# Mutating a minibinder against a Microvirga alginate lyase family protein

The surface this minibinder covers, on an alginate lyase family protein from Microvirga, is a patch of helices and loops where nonpolar side chains lie among glutamates and arginines. The binder meets it mainly with its second and third helices and its tail.

Target sequence: MRRILVFSALSLLATVPSYAQTGGQGLFNVDARRAALAQPALASIRAACLATPRDPAWTNLKPVDGLKAADVSGTDGGANNYAWAVMVLAGRTLAGDPVSEMSLRDILLSWARARAFENTEVDGDSYYGLERALLPTIAAYSVLNRGLDESQWRIVSAWIDSLVRKIDQAFDTDAGQDHQHPLTDSIRMAWGAVAGDDTLYDKGLRGYRTVLAEARPDGSLALETRRGARALWFMRYSLTSLTVMAEIAATRGTDLYGIREGAANYDRLLSYLLNGIAEPEVIMAYASENDNPGTEADFRRQDMSFMTKRNQGRHYMAWVEPVVARERAGLATKRLKTLLTRSLRPDRPLIDELVGGNATCFWGR

Starting binder: NPRLDRIEEGIAEIKYEFSKEDSDFSLKELTEIRQDVQVNIMDLRKMPPTPRIEKIIKRLKELKKETHKRILRFLYDDN

Folding the sequences together gives this model.
């Protein structure tokens, strides 16, 4: 009996990704990147994939049953440790470390079998915590793809699909609200690309276009510039998710960096952030729109901590790696390349949950 | 006035550090310095003007320009 007939006979659910046939689909073209990392020209990048050591104890991390709103910052340590392990192991796996590949497979299977995160509370803060774990999981799954046999593939993909559906349904139940959650849309789009779910993928495309359509002529986003001391922080946050969506679209030949909706394109938003880094007081133009409790004084100082490394070597600016690697024309991209070269490159590898992992490894040059 | 004394001391400290050939401020540190300078300018402008306050504002504006120039080295290729 031939294996092809066995695959044809499987009566699995609506999202049956042909992951053996979807090689290279993900946040980036996995097969192409693996081949590029083997070349001498990317030797320093391959070293960055391997720079963060694995910890053998990660295979014993206890699966998190679910997140609660109160757990977002303090007691989500298990989810935080899981996301870190998965991100580090995915980068090392992409660079060809077979021990890391085995560890990554074992962790994903263990957490999928435990139905990890499925009891996450229906709340915005708990779902934000889930999303920070889920995007790294999707990225790691795409990197691992041929390292799973059919039974393992079915278990892990069903688990990821259930979590993506949980997030997707939570935002769809707000009928009559066109909800702009770029992180949620990036996860929909990432899983849509990996699983071959065009409905989820198209939600991401629409979300990207909606953000551009709602941007002001100066590139600012009203929902972010009303966030007091965190206005620039959340401008960067939203731009991160737009970058991930643009990179996912690029794997299918769609150039989201090049589109315009109304007064804005991607480079307009990027320019606003770069201008804000240089002159944080530009936010003061929008202080009267304050949505947070507080006064205009909350806008006088912007939290610039996104410019530096986080605990455990995470970096909020990891999203710059794919943007600079594209070598797109224009002043905004040239400014970002200068920023990467003169400020961020010493902190490589740039690793962040909001880009799904080790961005230096996945996209850097 | 202790507030004005602190501002004058801060200006002098930053100018001294900028005068060093091996000055090594990170982009984050420069943005924090620039924000401190700008906030002080805004606050002093709300006070009744005196010759001392006007002089401090002038020195803060000069320091803001120098700090901004150093920030732009991270955001523009001079060549």
């Amino acid at each position: 009996m031939r294996r092809i007939l066995v695959f044809s006979a499987l009566s699995l659910l609506a999202t049956v990704p042909s992951y053996a046939q979807t090689g290279g689909q993900g946040l980036f073209n996995v097969d192409a990147r693996r081949a590029a990392l083997a070349q001498p020209a990317l030797a320093s990048i391959r070293a960055a994939c391997l720079a963060t050591p694995r910890d053998p104890a990660w295979t014993n991390l206890k699966p998190v049953d679910g997140l609660k709103a109160a757990d977002v910052s303090g007691t989500d340590g298990g989810a935080n440790n899981y996301a870190w392990a998965v991100m580090v192991l995915a980068g090392r796996t992409l660079a060809g470390d077979p021990v890391s590949e085995m560890s990554l497979r074992d962790i994903l299977l263990s957490w999928a079998r435990a139905r990890a995160f499925e009891n996450t509370e229906v709340d915005g803060d708990s779902y934000y915590g889930l999303e920070r774990a889920l995007l790294p999981t999707i990225a790691a799954y795409s990197v691992l793809n041929r390292g799973l046999d059919e039974s393992q593939w079915r278990i892990v993909s069903a688990w990821i699909d259930s979590l993506v559906r949980k997030i997707d349904q939570a935002f769809d139940t707000d009928a009559g609200q066109d909800h702009q959650h770029p992180l949620t849309d990036s996860i929909r789009m990432a899983w849509g690309a990996v699983a071959g779910d065009d409905t989820l993928y198209d939600k991401g495309l629409r979300g990207y276009r909606t953000v551009l359509a709602e941007a002001r002529p100066d590139g600012s986003l009203a929902l972010e510039t009303r966030r007091g001391a965190r206005a620039l922080w959340f401008m960067r946050y939203s731009l991160t998710s737009l970058t991930v969506m643009a990179e996912i679209a690029a794997t299918r030949g769609t150039d989201l960096y090049g589109i315009r909706e109304g007064a804005a394109n991607y480079d307009r938003l990027l320019s606003y952030l770069l201008n804000g880094i240089a002159e944080p007081e530009v936010i003061m133009a929008y202080a009267s729109e304050n949505d947070n409790p507080g006064t205009e004084a909350d806008f006088r100082r912007q939290d610039m901590s996104f410019m530096t490394k986080r605990n455990q070597g995470r970096h909020y600016m990891a999203w710059v790696e794919p943007v600079v690697a594209r070598e797109r024309a224009g002043l905004a991209t040239k400014r970002l390349k200068t920023l990467l070269t003169r400020s961020l490159r010493p902190d490589r590898p740039l690793i962040d949950e909001l880009v799904g992992g080790n961005a230096t490894c996945f996209w850097g040059r | 006035n202790p507030r004005l004394d602190r501002i004058e001391e801060g200006i002098a400290e930053i100018k001294y550090e900028f005068s060093k050939e091996d000055s090594d401020f990170s982009l984050k540190e420069l943005t924090e310095i620039r924000q401190d300078v700008q906030v002080n300018i805004m606050d002093l402008r709300k006070m009744p003007p005196t010759p001392r306050i006007e002089k401090i504002i002038k020195r803060l504006k000069e320091l803001k320009k120098e700090t901004h120039k150093r920030i732009l080295r991270f955001l523009y290729d001079d060549n």

Every structure here is computed, and every statement about binding comes from a prediction of the interface rather than a measurement. Each mutant is built on, and compared with, the best design so far.

## R34Q and L75K

Q: What follows from R34Q in binder helix 2 and L75K in helix 3?

A: Predicted affinity falls sharply, and no reliable complex emerges. Binder Arg34 had formed salt bridges with target Glu279 and Glu281, while Leu75 lay against target Ala278 and Leu339. Removing a paired charge and adding one at a nonpolar spot could both hurt.

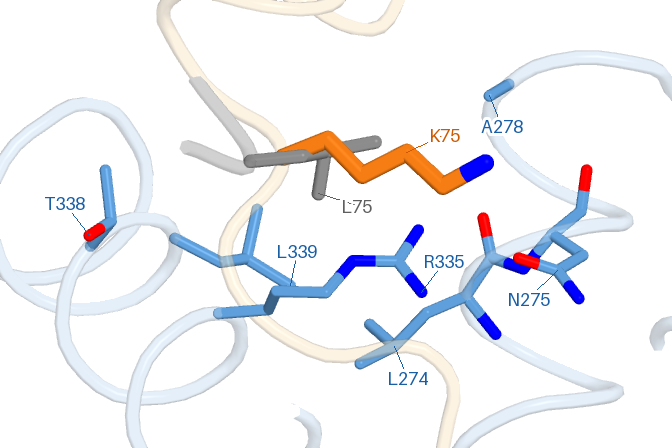
L75K overlaid on the earlier pose near target Ala278 and Leu339, with the old side chain gray, the new orange and target residues blue. Only one of the repeated predictions is pictured each time, with dashes for its possible hydrogen bonds; the discussion ignores those that don't recur across predictions.

## R34A and V39S

Q: How does helix 2 respond to R34A and V39S?

A: The modelled interaction gets weaker. Binder Ala34 makes no lasting contact, and Ser39 touches target Arg300 but not Arg301, where valine reached both. Smaller side chains probably leave this stretch less well filled.

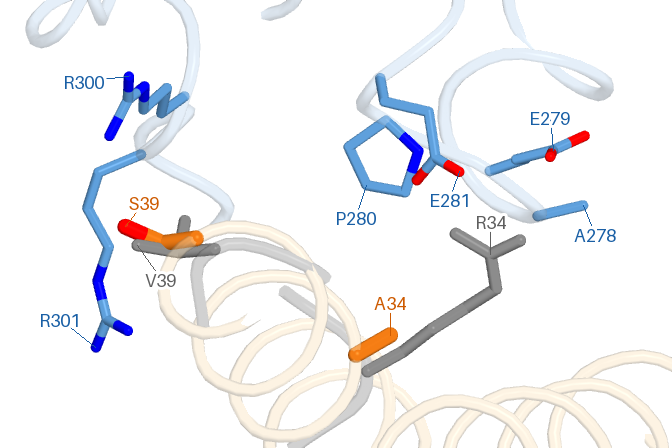
R34A and V39S with target Glu279, Glu281, Arg300 and Arg301.

## F74L and L75R

Q: What do F74L and L75R do at the end of helix 3?

A: The mutant underperforms badly in silico, with no trustworthy placement. Binder Phe74 had rested on target Arg342 and Ser343 and shared a backbone hydrogen bond with Leu339. Position 75 again receives a charge, a plausible cause, though the missing ring may matter too.

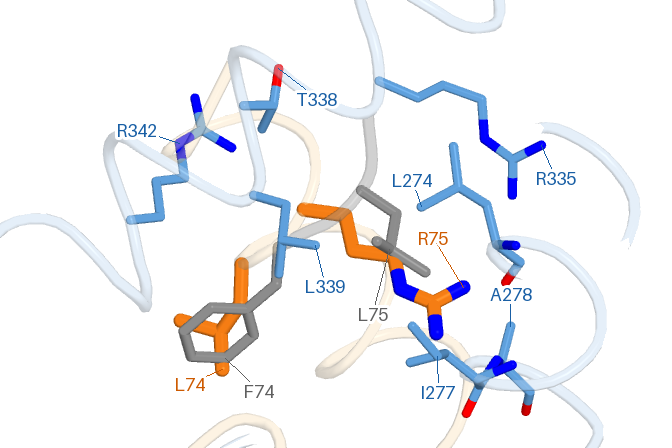
F74L and L75R overlaid on the earlier pose near target Ala278, Leu339 and Arg342.

## Q35S and H68Y

Q: How does the binder fare with Q35S in helix 2 and H68Y in helix 3?

A: Predicted affinity is much lower. Binder Gln35 had fitted against target Pro280, Arg301 and Gln302, hydrogen bonding to the Gln302 backbone; serine only grazes Pro280 and Arg300. Tyr68 keeps histidine's contacts with target Ala278 and Glu279, so suspicion falls on the short serine.

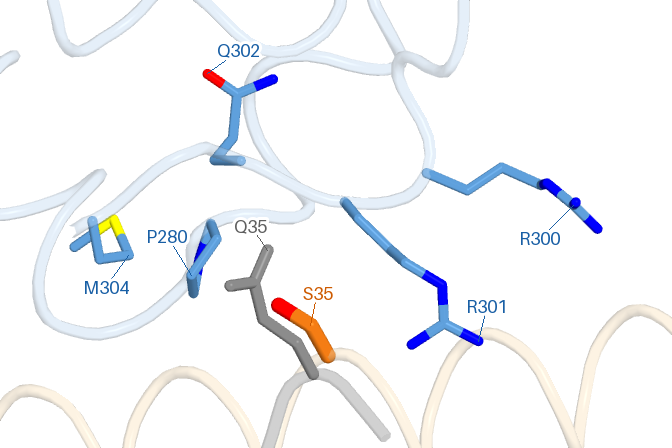
Q35S with target Pro280, Arg301 and Gln302.

## R34Y and R73W

Q: What happens when R34Y and R73W replace two arginines with aromatics?

A: The modelled interaction gets stronger, and both mutations join the best design so far. Binder Tyr34 trades salt bridges for a position along target Glu279, Pro280 and Glu281, hydrogen bonding to Glu281. Trp73 keeps a backbone hydrogen bond to target Arg342 and now also leans against it, while binder His68 gains a hydrogen bond to target Glu279. Broad rings suit proline and arginine surfaces, but either mutation could supply the gain.

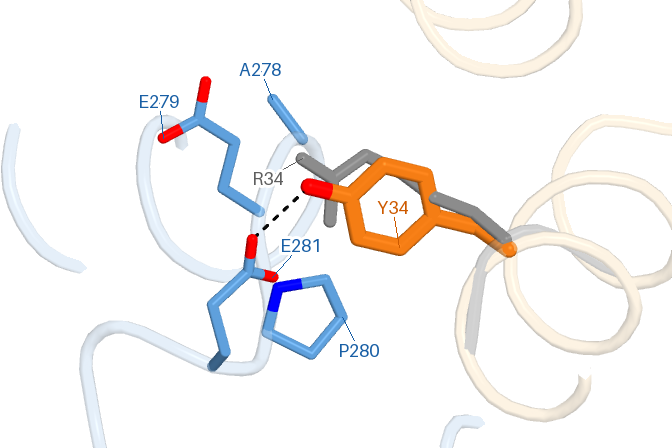
R34Y with target Glu279, Pro280 and Glu281.

## Y34N and W73N

Q: What if Y34N and W73N put asparagine at both positions?

A: Predicted affinity drops steeply. Binder Asn34 only hydrogen bonds to the backbone of target Ala278, and Asn73 keeps just its backbone bond to target Arg342. Hydrogen bonds alone apparently cannot replace the surface the rings covered.

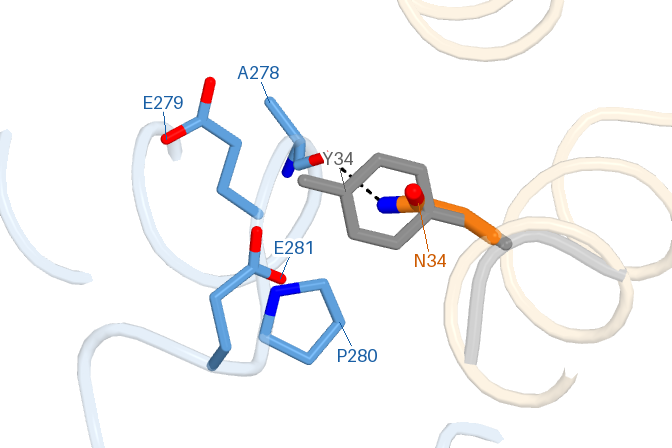
Y34N with target Ala278, Glu279, Pro280 and Glu281.

## V39R and D43A

Q: What comes of V39R and D43A, further along helix 2?

A: The modelled interaction gets much weaker. Binder Arg39 finds a salt bridge with target Asp298 but crowds the like charges of Arg300 and Arg301. Ala43 gives up aspartate's salt bridge to Arg300. Both mutations make the binder more positive opposite a positive loop, which likely explains the loss.

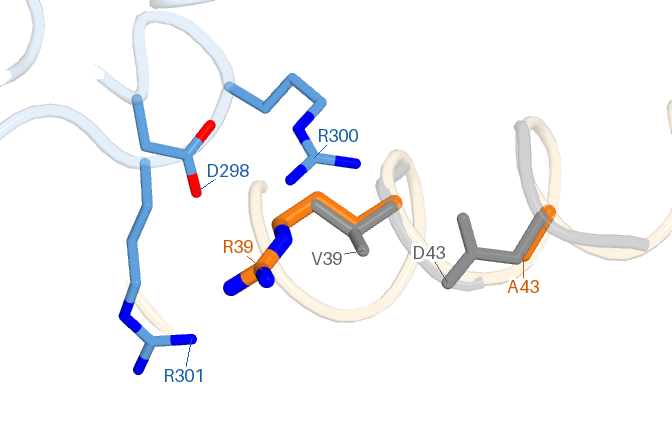
V39R and D43A with target Asp298, Arg300 and Arg301.

## Y76D and D77P

Q: How does the binder's tail take Y76D and D77P?

A: Predicted affinity stays about level, and neither mutation is kept. Binder Asp76 loses tyrosine's contact with target Arg335 but retains the backbone bond to Arg342. Pro77 touches target Lys334 instead of forming a salt bridge with Arg342. These tail side chains seem replaceable.

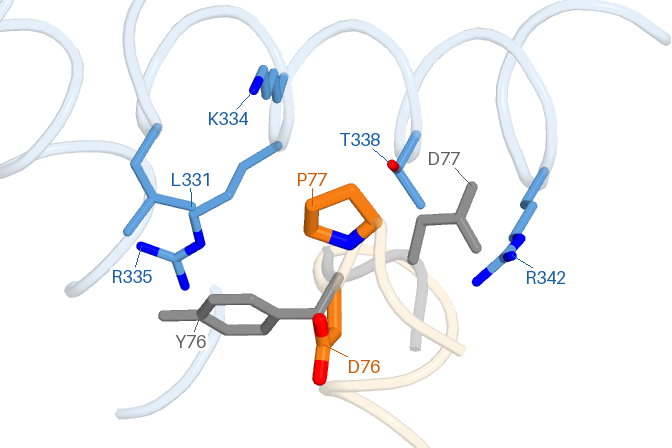
Y76D and D77P with target Lys334, Arg335 and Arg342.

## Q35D and H68F

Q: Where do Q35D and H68F lead?

A: This mutant underperforms by a wide margin in silico and has no dependable bound structure. Aspartate is shorter than binder Gln35 and cannot donate a side-chain hydrogen bond to the backbone of target Gln302. Phenylalanine cannot reproduce the bond from binder His68 to target Glu279. Either loss could contribute.

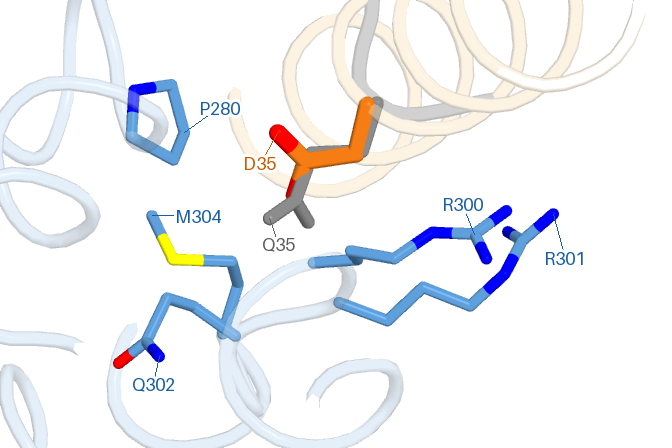
Q35D overlaid on the earlier pose near target Pro280, Arg301 and Gln302.

## Y34Q and K46N

Q: What is the effect of two amides in helix 2, Y34Q and K46N?

A: Predicted affinity is lower. Binder Gln34 bonds only to the backbone of target Ala278, and His68 loses its hydrogen bond to target Glu279. Asn46 removes a positive charge near target Arg300, but any relief seems outweighed by the missing tyrosine.

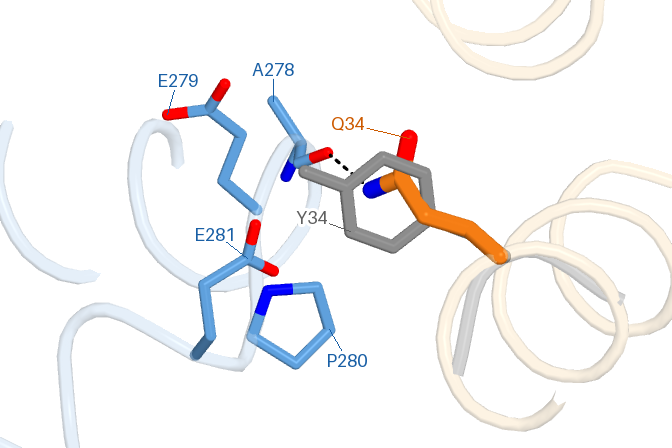
Y34Q with target Ala278, Glu279, Pro280 and Glu281.

## S26T and Y76N

Q: What do the loop mutations S26T and Y76N bring?

A: The modelled interaction is essentially unchanged, so the best design so far stands. Binder position 26 makes no steady contact as either residue. Asn76 lets go of target Arg335 but keeps its backbone bond to Arg342, again suggesting that this tyrosine is dispensable.

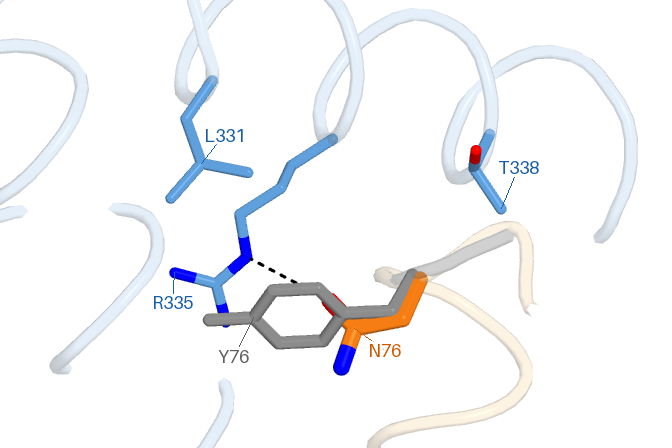
Y76N with target Leu331, Arg335 and Thr338.

## W73L and Y76D

Q: How does Y76D fare alongside W73L?

A: The pair underperforms in silico. Binder Leu73 keeps the backbone bond to target Arg342 but no longer lies against it, while Asp76 gains a salt bridge with target Arg335. Since Y76D was tolerated earlier with another partner, the lost tryptophan is the likelier cause.

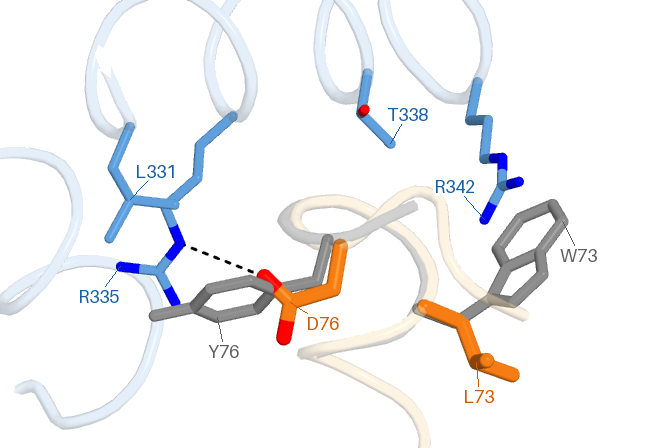
W73L and Y76D with target Arg335 and Arg342.

## K46D and K64E

Q: What results from two charge reversals, K46D in helix 2 and K64E in helix 3?

A: Predicted affinity holds roughly steady, and the mutations are set aside. Binder Asp46 ends the like-charge pairing with target Arg300, while Glu64 forfeits a salt bridge to target Glu281, which binder Gln38 now hydrogen bonds to. The effects may cancel, or each may be small.

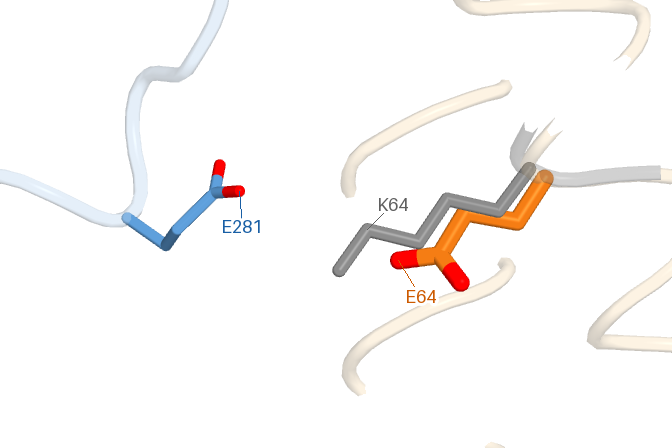
K64E with target Glu281.

## Q35V and I71S

Q: How do Q35V in helix 2 and I71S in helix 3 play out?

A: Predicted affinity falls a long way. Binder Val35 still touches target Pro280 and Arg301 but loses Gln302 and its hydrogen bond. Ser71 abandons isoleucine's contact with target Ala278, and binder His68 loses its bond to target Glu279. Both helices probably sit less snugly.

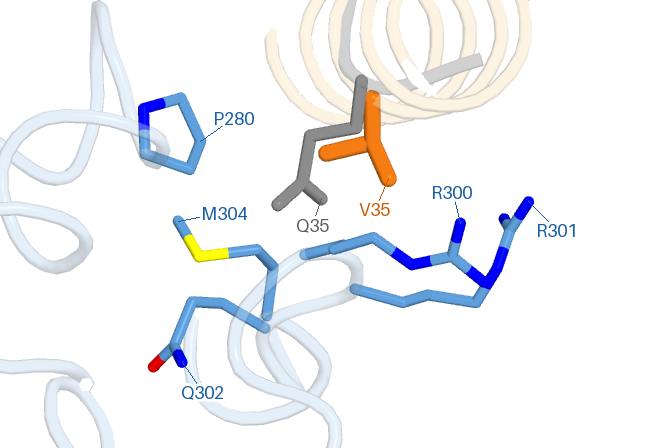
Q35V with target Pro280, Arg301 and Gln302.

## Q38N and N79L

Q: What happens with Q38N in helix 2 and N79L at the binder's tip?

A: Predicted affinity rises, making this the best design so far. Binder Asn38 hydrogen bonds to target Glu281, which glutamine only brushed. Leu79 lightly touches target Arg342, while binder Asp77 loses its salt bridge there. The new hydrogen bond may help, but the two mutations are not tested separately.

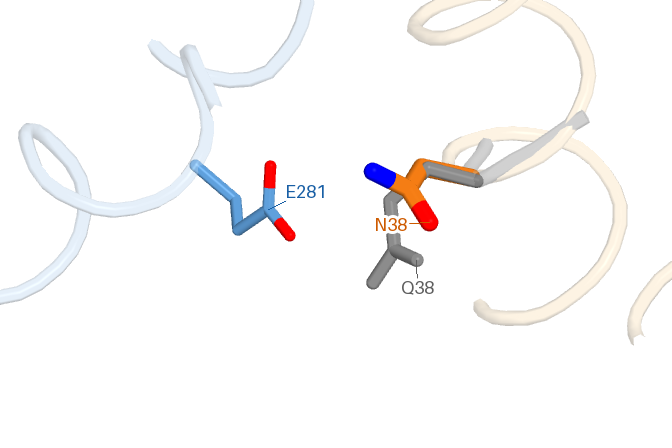
Q38N with target Glu281.

## What this target wants

The best design overall carries R34Y, Q38N, R73W and N79L. Its modelled complex is confident, and it far outperforms the start in silico.

Final binder: NPRLDRIEEGIAEIKYEFSKEDSDFSLKELTEIYQDVNVNIMDLRKMPPTPRIEKIIKRLKELKKETHKRILWFLYDDL

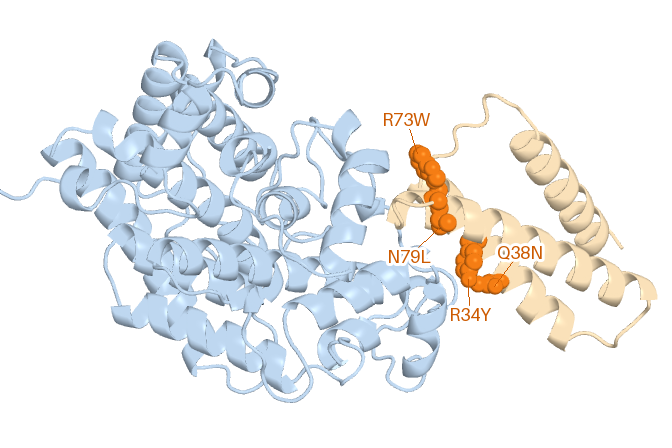
The final complex, with the target pale blue, the binder pale orange and side chains that differ from the start as orange spheres.

Because mutations come in pairs, each positional preference is an inference. In binder helix 2, the predictions favor Tyr34 spanning target Glu279 to Glu281, Gln35 bonding to the backbone of target Gln302, and Asn38 meeting target Glu281. Opposite target Arg300 and Arg301, they favor nonpolar Val39 and acidic Asp43.

In binder helix 3, they favor His68 as a hydrogen-bonding partner for target Glu279, nonpolar Ile71 and Leu75 over target Ala278, and aromatic Trp73 and Phe74 against target Arg342. Binder positions 26, 76 and 77 appear more forgiving.

The predictions argue against small side chains or amides at binder position 34, anything shorter than glutamine at 35, a positive charge at 75, and extra positive charge facing the target's arginine loop.